The starting design is a nanobody against an Mrr N-terminal domain-containing protein from Desulfovibrio, possibly just one domain of it. All three of its binding loops, the CDRs, rest on one patch of strands, loops and helix.

Target: MKIPKFYDLMTPVLRVLENLGGTAPFEIIAEEIVESLEIPKEEACSLYKSCGAGATKIEHNVAYAAKYLCSYGVIEKVEPNVWTLTDKYEPGMVVTHENILDAAKERLMVRSKFGCGV

Starting nanobody: QVQLQESGGGLVQAGGSLRLSCAKSGRGSDRLPTGWFRQAPGKEREFVAAIASFGGRTNYADSVKGRFTILRDKGMNTAYLQMNSLEPEDTAVYYCAAAYTYTSRLEDYAFWGQGTQVTVSS

Backbone model:
Amino acid sequence: MKIPKFYDLMTPVLRVLENLGGTAPFEIIAEEIVESLEIPKEEACSLYKSCGAGATKIEHNVAYAAKYLCSYGVIEKVEPNVWTLTDKYEPGMVVTHENILDAAKERLMVRSKFGCGV
Amino acid sequence: QVQLQESGGGLVQAGGSLRLSCAKSGRGSDRLPTGWFRQAPGKEREFVAAIASFGGRTNYADSVKGRFTILRDKGMNTAYLQMNSLEPEDTAVYYCAAAYTYTSRLEDYAFWGQGTQVTVSS
């Protein structure tokens, strides 16, 4: 079982946010993704022996997925670690790596007031 | 900073109706799920109802299902609690609250209003 890359996690992030009522802390989003994709705990902790001490590989990939979704404009931060769906989001929406690449080429990527990653 | 202000409490006879309002303000408040809680004298604060920040999902305590309705007006950034068929046991201070996710758990709510008294007389 391989840890999904960020571009495989963008739509899952949107689904988790929708299922959580539109807003959630990043930690909760990452936990729900691990559960919903049935990722074994061993693989979910693959980057570190202590999952509570630092970012795991799955958390890293989820953070990058969120960063690109934010740049795409479908999510935004309400606090540094809390994400919410924006008005650009539509129920059932799918966001692919190609969608990100197309938006970047056409200069349609948005700037967030809290930033999207750092 | 998120701020919440309740209004609409008062005295009502059993069987009557009352509508509470919760005006929300502050950065990001329109994105936060909203809940209503209540606290009767000598009792613990208890969950009444919650509404998600996206979509229309609602949740109610069993004791109020069918009588109370939580609503929101996105444009006014205001949540409401419509209370019908009120009983003396509904007498309490009612609080609106906001959380970083949709939940019925008291400990998950980060922001609280000051409360408004609802008194239901026999």
């Amino acid at each position: 079982m391989k840890i999904p890359k960020f571009y495989d996690l963008m739509t899952p992030v949107l689904r988790v946010l929708e299922n959580l009522g539109g807003t959630a802390p990043f930690e909760i989003i990452a936990e729900e993704i691990v559960e919903s994709l049935e990722i074994p705990k061993e693989e979910a902790c693959s980057l570190y022996k202590s999952c509570g001490a630092g970012a795991t590989k799955i958390e890293h990939n989820v953070a990058y997925a969120a960063k690109y979704l934010c740049s795409y404009g479908v999510i935004e931060k309400v606090e540094p670690n809390v994400w919410t769906l924006t008005d650009k989001y539509e129920p059932g929406m799918v966001v692919t790596h190609e969608n990100i690449l197309d938006a970047a080429k056409e200069r349609l990527m948005v700037r967030s007031k809290f930033g999207c990653g750092v | 900073q998120v701020q919440l202000q309740e209004s609409g409490g008062g005295l009502v006879q059993a069987g009557g109706s009352l509508r509470l309002s919760c005006a929300k303000s502050g950065r990001g408040s329109d994105r936060l799920p909203t809940g209503w809680f209540r606290q009767a004298p000598g009792k613990e604060r208890e969950f009444v109802a919650a509404i998600a920040s996206f979509g229309g999902r609602t949740n109610y305590a069993d004791s109020v299902k069918g009588r109370f309705t939580i609503l929101r007006d996105k444009g006014m950034n205001t949540a409401y609690l419509q209370m019908n068929s009120l009983e003396p046991e509904d007498t309490a201070v009612y609080y609106c609250a906001a959380a970083y996710t949709y939940t019925s758990r008291l400990e998950d709510y980060a922001f609280w209003g000051q409360g408004t008294q609802v008194t239901v007389s026999s």

Numbering runs sequentially along each chain, not by an antibody scheme. In CDR1, Arg31 forms salt bridges with target Glu76 and Asp87. CDR2 hydrogen-bonds to the target's loop at Gly21, while CDR3 lies along target Leu20 to Pro25 and reaches Glu79 and Val82.

Every structure and outcome here is computed, not measured. Each variant makes substitutions in the running best, initially the starting nanobody, and is compared with it.

## Variant 1: G28K/R57I

Gly28 in CDR1 has no steady contact, and Arg57 in CDR2 hydrogen-bonds to the backbone of target Glu18 and Asn19. Does G28K/R57I undermine predicted binding?

Result: No, it builds on it and becomes the running best. Lys28 forms a salt bridge with target Glu76 and packs against Val78, while Ile57 only grazes the target. The new charge pair plausibly helps, though neither substitution is tested alone.

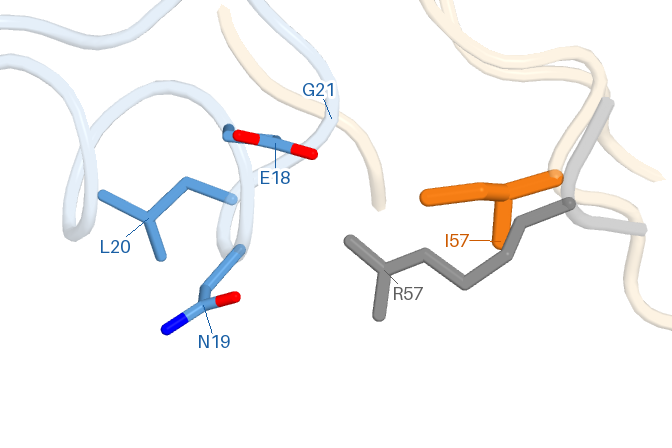
R57I beside target Glu18 to Gly21, with the old side chain gray, the new one orange and target residues blue. Dashes in these pictures mark polar contacts in a single prediction; the text goes by what most predictions agree on, which may be fewer bonds.

## Variant 2: K28Y/A52G

Lys28 pairs with target Glu76, and Ala52 in CDR2 rests on target Gly21. Is K28Y/A52G predicted to bind more tightly or more loosely?

Result: Far more loosely, with no reliable pose. Tyrosine cannot make the salt bridge and glycine lacks alanine's methyl group, so either could be responsible.

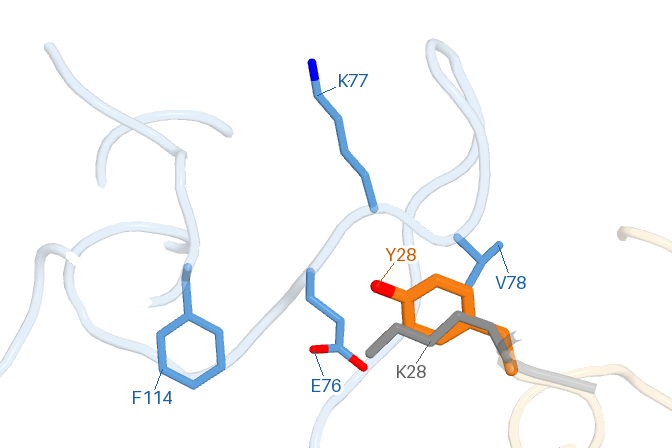
K28Y with target Glu76, Lys77, Val78 and Phe114.

## Variant 3: R31H

Besides its salt bridges, Arg31 packs against target Val78 and Thr84 and makes a backbone hydrogen bond to Thr23. True or false: R31H would favor modelled binding.

Result: False; it strongly disfavors it, and the placement becomes uncertain. Histidine is shorter and mostly uncharged, probably a poor partner for the target's acidic side chains.

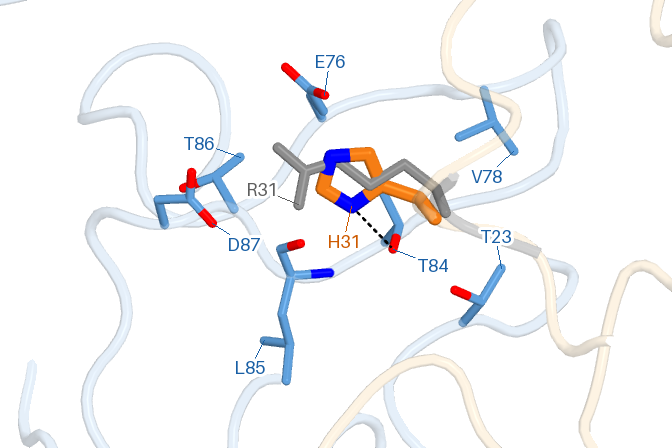
R31H near target Glu76, Val78, Thr84 and Asp87.

## Variant 4: R31Y

Tyrosine now replaces the same arginine, the partner of target Glu76 and Asp87. Does R31Y undermine predicted binding?

Result: Yes, severely, again without a dependable pose. A larger ring seems no substitute for a long, positively charged side chain.

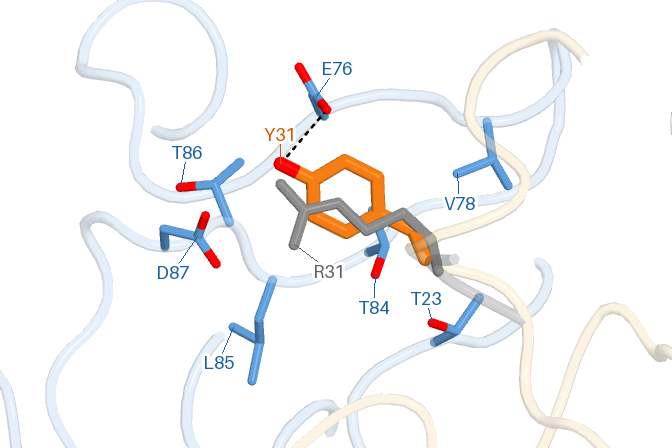
R31Y near target Glu76, Val78, Thr84 and Asp87.

## Variant 5: Y102F

In the running best, Tyr102 of CDR3 only brushes target Leu20, Gly21 and Thr23. Should we expect Y102F to bind more tightly or more loosely?

Result: Neither; it is predicted to bind about as well, and the running best stays. Phe102 brushes the same residues, suggesting the hydroxyl contributes little.

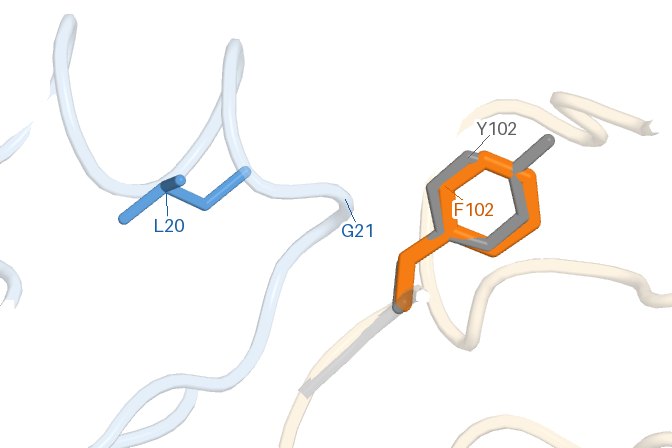
Y102F beside target Leu20 and Gly21.

## Variant 6: R31K/F54Y/Y100D

Arg31 holds its salt bridges. Phe54 in CDR2 lies against target Glu18, Leu85, Tyr89 and Pro91, and Tyr100 in CDR3 contacts target Glu79 and Val82. True or false: R31K/F54Y/Y100D would favor predicted binding.

Result: False; it fares far worse, with no trustworthy pose. Asp100 might be repelled by target Glu79, but with three changes we cannot tell whether lysine could replace Arg31.

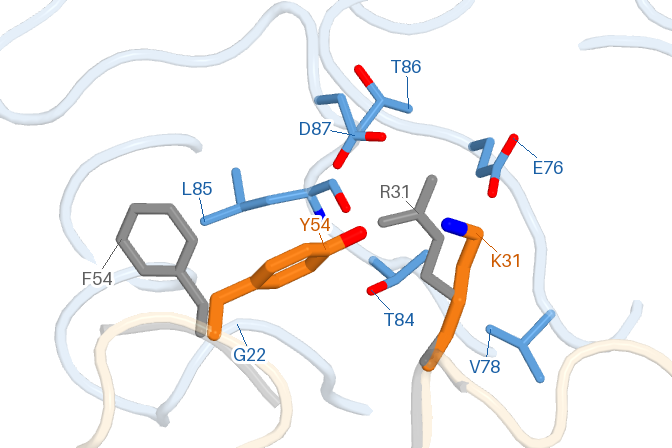
F54Y and R31K, laid onto the earlier design's pose, near target Gly22, Glu76, Leu85 and Asp87.

## Variant 7: T101S/Y102E

Thr101 in CDR3 hydrogen-bonds to the backbone of target Thr23 and packs against Ala24, while Tyr102 makes only glancing contact. Does T101S/Y102E undermine modelled binding?

Result: Yes, by a wide margin. Ser101 loses the hydrogen bond and the packing, and Glu102 just skims target Leu20. Lost packing, a charge beside a nonpolar residue, or both could explain it.

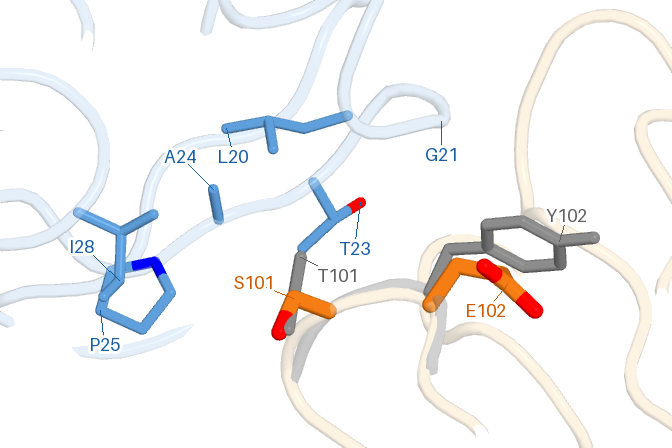
T101S and Y102E near target Leu20, Thr23, Ala24 and Ile28.

## Variant 8: K28T/S53D

Lys28 pairs with target Glu76, and Ser53 in CDR2 hydrogen-bonds to target Gly21 and Thr23. Is K28T/S53D predicted to bind more tightly or more loosely?

Result: Much more loosely, and no convincing pose emerges. Threonine removes a charge pair, and aspartate may sit badly against backbone carbonyls; their effects cannot be separated.

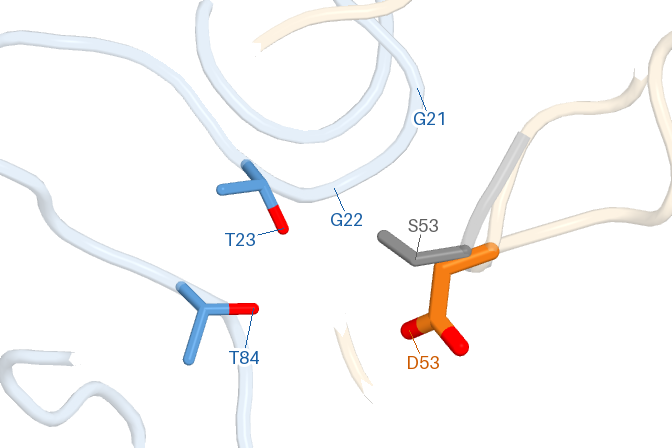
S53D with target Gly21, Gly22, Thr23 and Thr84.

## Variant 9: Y102M

Tyr102 still makes only light contact around target Leu20 and Gly21. True or false: Y102M would favor predicted binding.

Result: True, and it becomes the running best. Met102 itself hardly touches the target, but Arg31 gains a hydrogen bond to the backbone of target Leu85, and Thr101 now packs against target Pro25. Removing the ring may let the nanobody settle better.

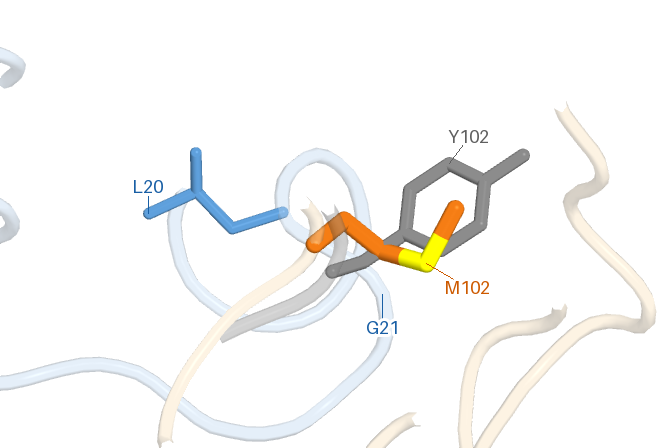
Y102M beside target Leu20 and Gly21.

## Variant 10: M102I

Met102 grazes target Leu20 and Gly21. Does M102I undermine predicted binding?

Result: No, it keeps pace, and methionine stays. Ile102 only skims target Leu20, so either aliphatic side chain seems to serve.

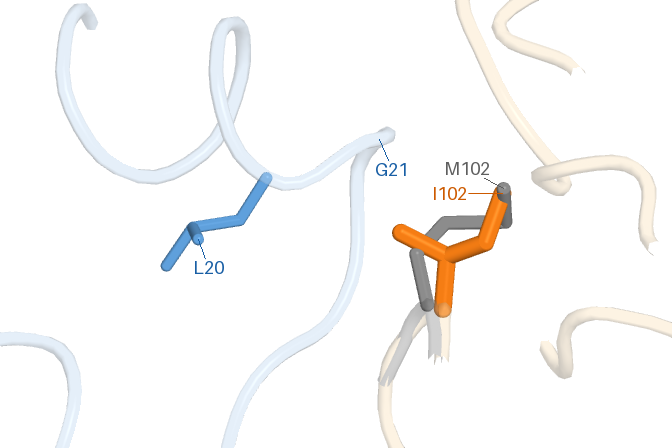
M102I beside target Leu20 and Gly21.

## Variant 11: F54P/G55L/T101L

Phe54 covers the target patch around Leu85 and makes a backbone hydrogen bond with Gly21, while Gly55 has no steady contact. Thr101 bonds to target Thr23 and packs against Ala24 and Pro25. Is F54P/G55L/T101L predicted to bind more tightly or more loosely?

Result: More tightly, making it the running best. Pro54 rests on target Gly22, and Leu55 takes over the Gly21 bond while packing against target Glu18, Gly21, Gly22 and Leu85. Leu101 trades a hydrogen bond for contact with target Leu20, Ala24 and Ile28.

Elsewhere, Pro33 meets target Thr23, Tyr100 meets target Val78, and Arg31 lets go of target Glu76 and Val78. Better nonpolar fit is a likely reason, but the credit belongs to the set.

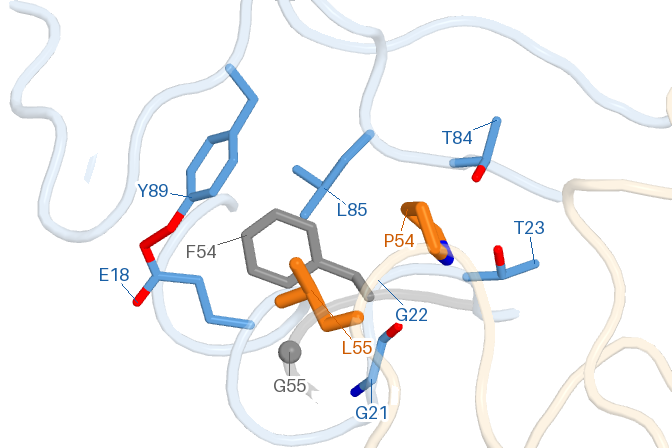
F54P and G55L near target Glu18, Gly21, Gly22 and Leu85.

## Variant 12: L55F

Leu55 nestles among target Glu18, Gly21, Gly22 and Leu85. True or false: L55F would favor modelled binding.

Result: False; it disfavors it. Phe55 reaches target Tyr89 and Pro91 but leaves Gly22, and the new packing by Pro33 and Tyr100 disappears. The bulkier ring may nudge the other loops out of place.

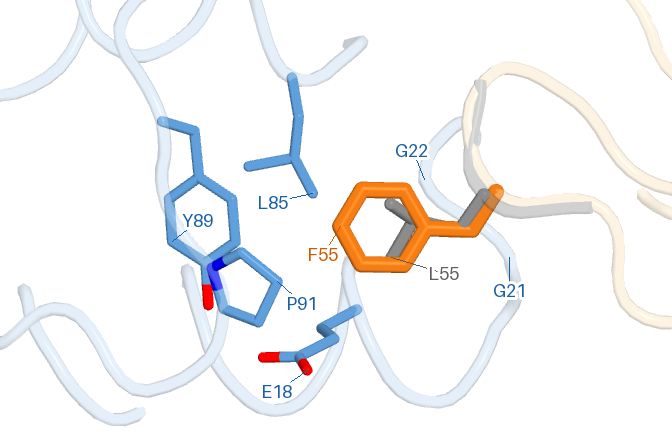
L55F with target Gly22, Leu85, Tyr89 and Pro91.

## Variant 13: R27D/P54A/L55W

Arg27 in CDR1 now hydrogen-bonds to the backbone of target Val78, while Pro54 and Leu55 cover target Gly22. Does R27D/P54A/L55W undermine predicted binding?

Result: Yes, badly. Asp27 has no steady contact, Ala54 takes the backbone bond to target Gly21, and Trp55 extends to target Tyr89 and Pro91. Pro33 and Ser53 lose target Thr23. Bulk at 55 may again contribute, though it is not isolated.

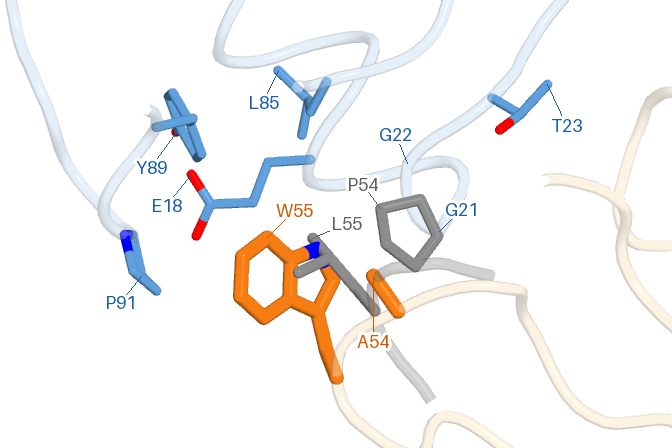
L55W and P54A near target Gly21, Leu85, Tyr89 and Pro91.

## Variant 14: K28G/P54F/I57R

Three starting residues return. They replace Lys28, which pairs with target Glu76; Pro54, which rests on target Gly22; and Ile57, which makes little contact. Is K28G/P54F/I57R predicted to bind more tightly or more loosely?

Result: Far more loosely. Phe54 regains its patch and Arg57 bonds to the backbone of target Asn19, but the salt bridge at 28 goes, as do the contacts of Pro33 and Ser53 with target Thr23. The restored contacts apparently cannot compensate.

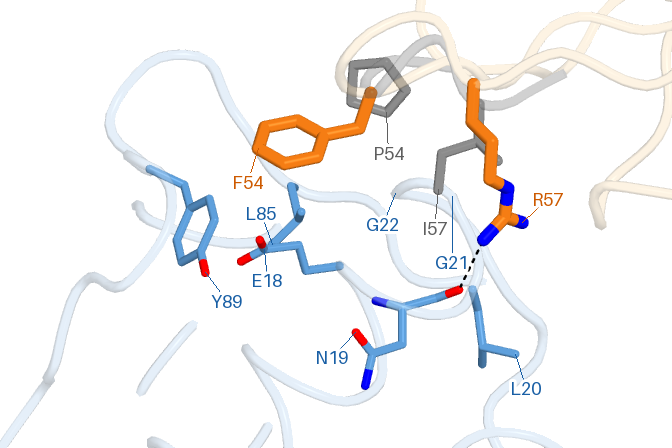
P54F and I57R near target Glu18, Asn19, Leu85 and Tyr89.

## Variant 15: P54E/Y100L

Pro54 touches target Gly22. Tyr100 packs against target Val78, Glu79 and Val82 and hydrogen-bonds to Glu79. True or false: P54E/Y100L would favor predicted binding.

Result: False; it strongly disfavors it, leaving no reliable pose. Leucine lacks tyrosine's hydroxyl, and glutamate brings negative charge near target Glu18. Either might be the cause.

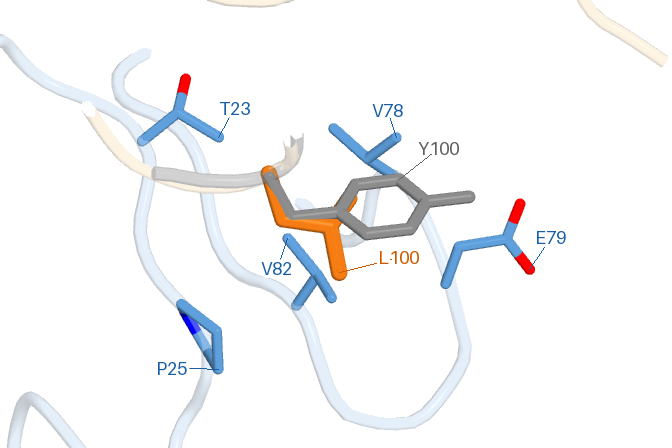
Y100L, laid onto the earlier design's pose, near target Val78, Glu79 and Val82.

## Variant 16: S53G

Ser53 now makes a backbone hydrogen bond to target Thr23. Does S53G undermine modelled binding?

Result: Yes, it does. Gly53 bonds to target Gly21 instead, Leu55 loses its own bond there, and Pro54 trades target Gly22 for Leu85 and Tyr89. Glycine's flexibility probably lets CDR2 slip into a less favorable arrangement.

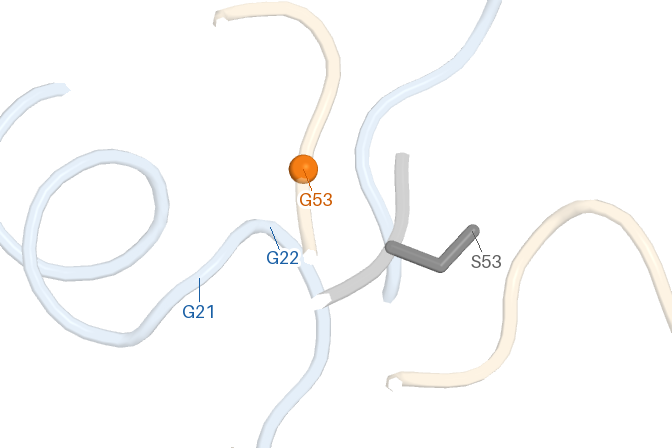
S53G beside target Gly21 and Gly22.

## Variant 17: R27Q/L55F

Arg27 bonds to the backbone of target Val78, and Leu55 packs between target Gly22 and Leu85. Is R27Q/L55F predicted to bind more tightly or more loosely?

Result: More loosely. Gln27 switches to target Lys113, Phe55 again leaves target Gly22, and Pro33 loses target Thr23. L55F alone also fares worse, so it may account for the decline.

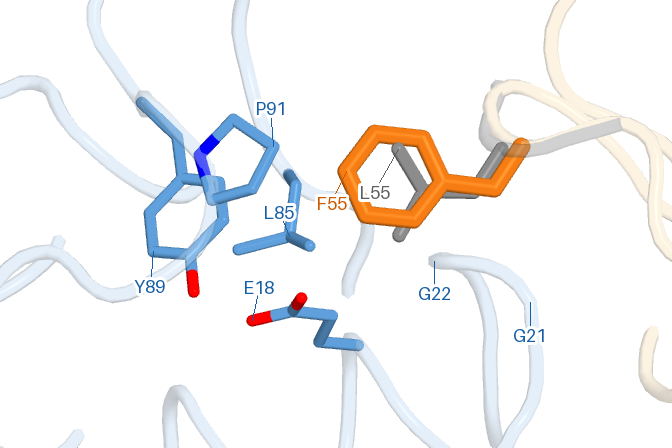
L55F with target Glu18, Gly22, Leu85 and Tyr89.

## What this target wants

The overall best is variant 11, carrying G28K/F54P/G55L/R57I/T101L/Y102M. It has a confidently modelled interface and is predicted to bind far better than the start.

Final nanobody: QVQLQESGGGLVQAGGSLRLSCAKSGRKSDRLPTGWFRQAPGKEREFVAAIASPLGITNYADSVKGRFTILRDKGMNTAYLQMNSLEPEDTAVYYCAAAYLMTSRLEDYAFWGQGTQVTVSS

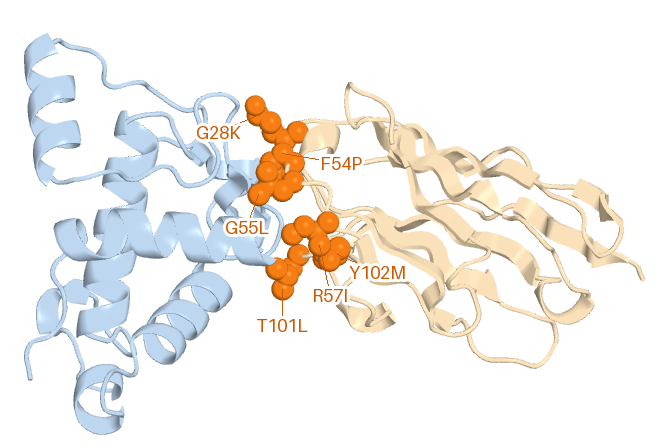
The final complex, target pale blue and nanobody pale orange, with side chains that differ from the start as orange spheres.

In CDR1, the predictions favor positive charge facing the target's acids: Lys28 for Glu76 and Arg31 for Asp87. The case for Arg31 is firmer, since replacing it alone with histidine or tyrosine loses the pose.

In CDR2, they favor Ser53, Pro54 and Leu55 fitted closely around target Gly21 to Thr23. Avoid glycine at 53 and aromatic bulk at 55, even though a ring reaches more of the target.

In CDR3, they favor Tyr100 against target Glu79 and Val82, and Leu101 against target Leu20, Ala24 and Ile28, although neither is tested alone. Position 102 prefers methionine or isoleucine to a ring. Finally, be wary of acidic residues in these loops: every variant adding one is predicted to bind far worse, though always alongside other substitutions.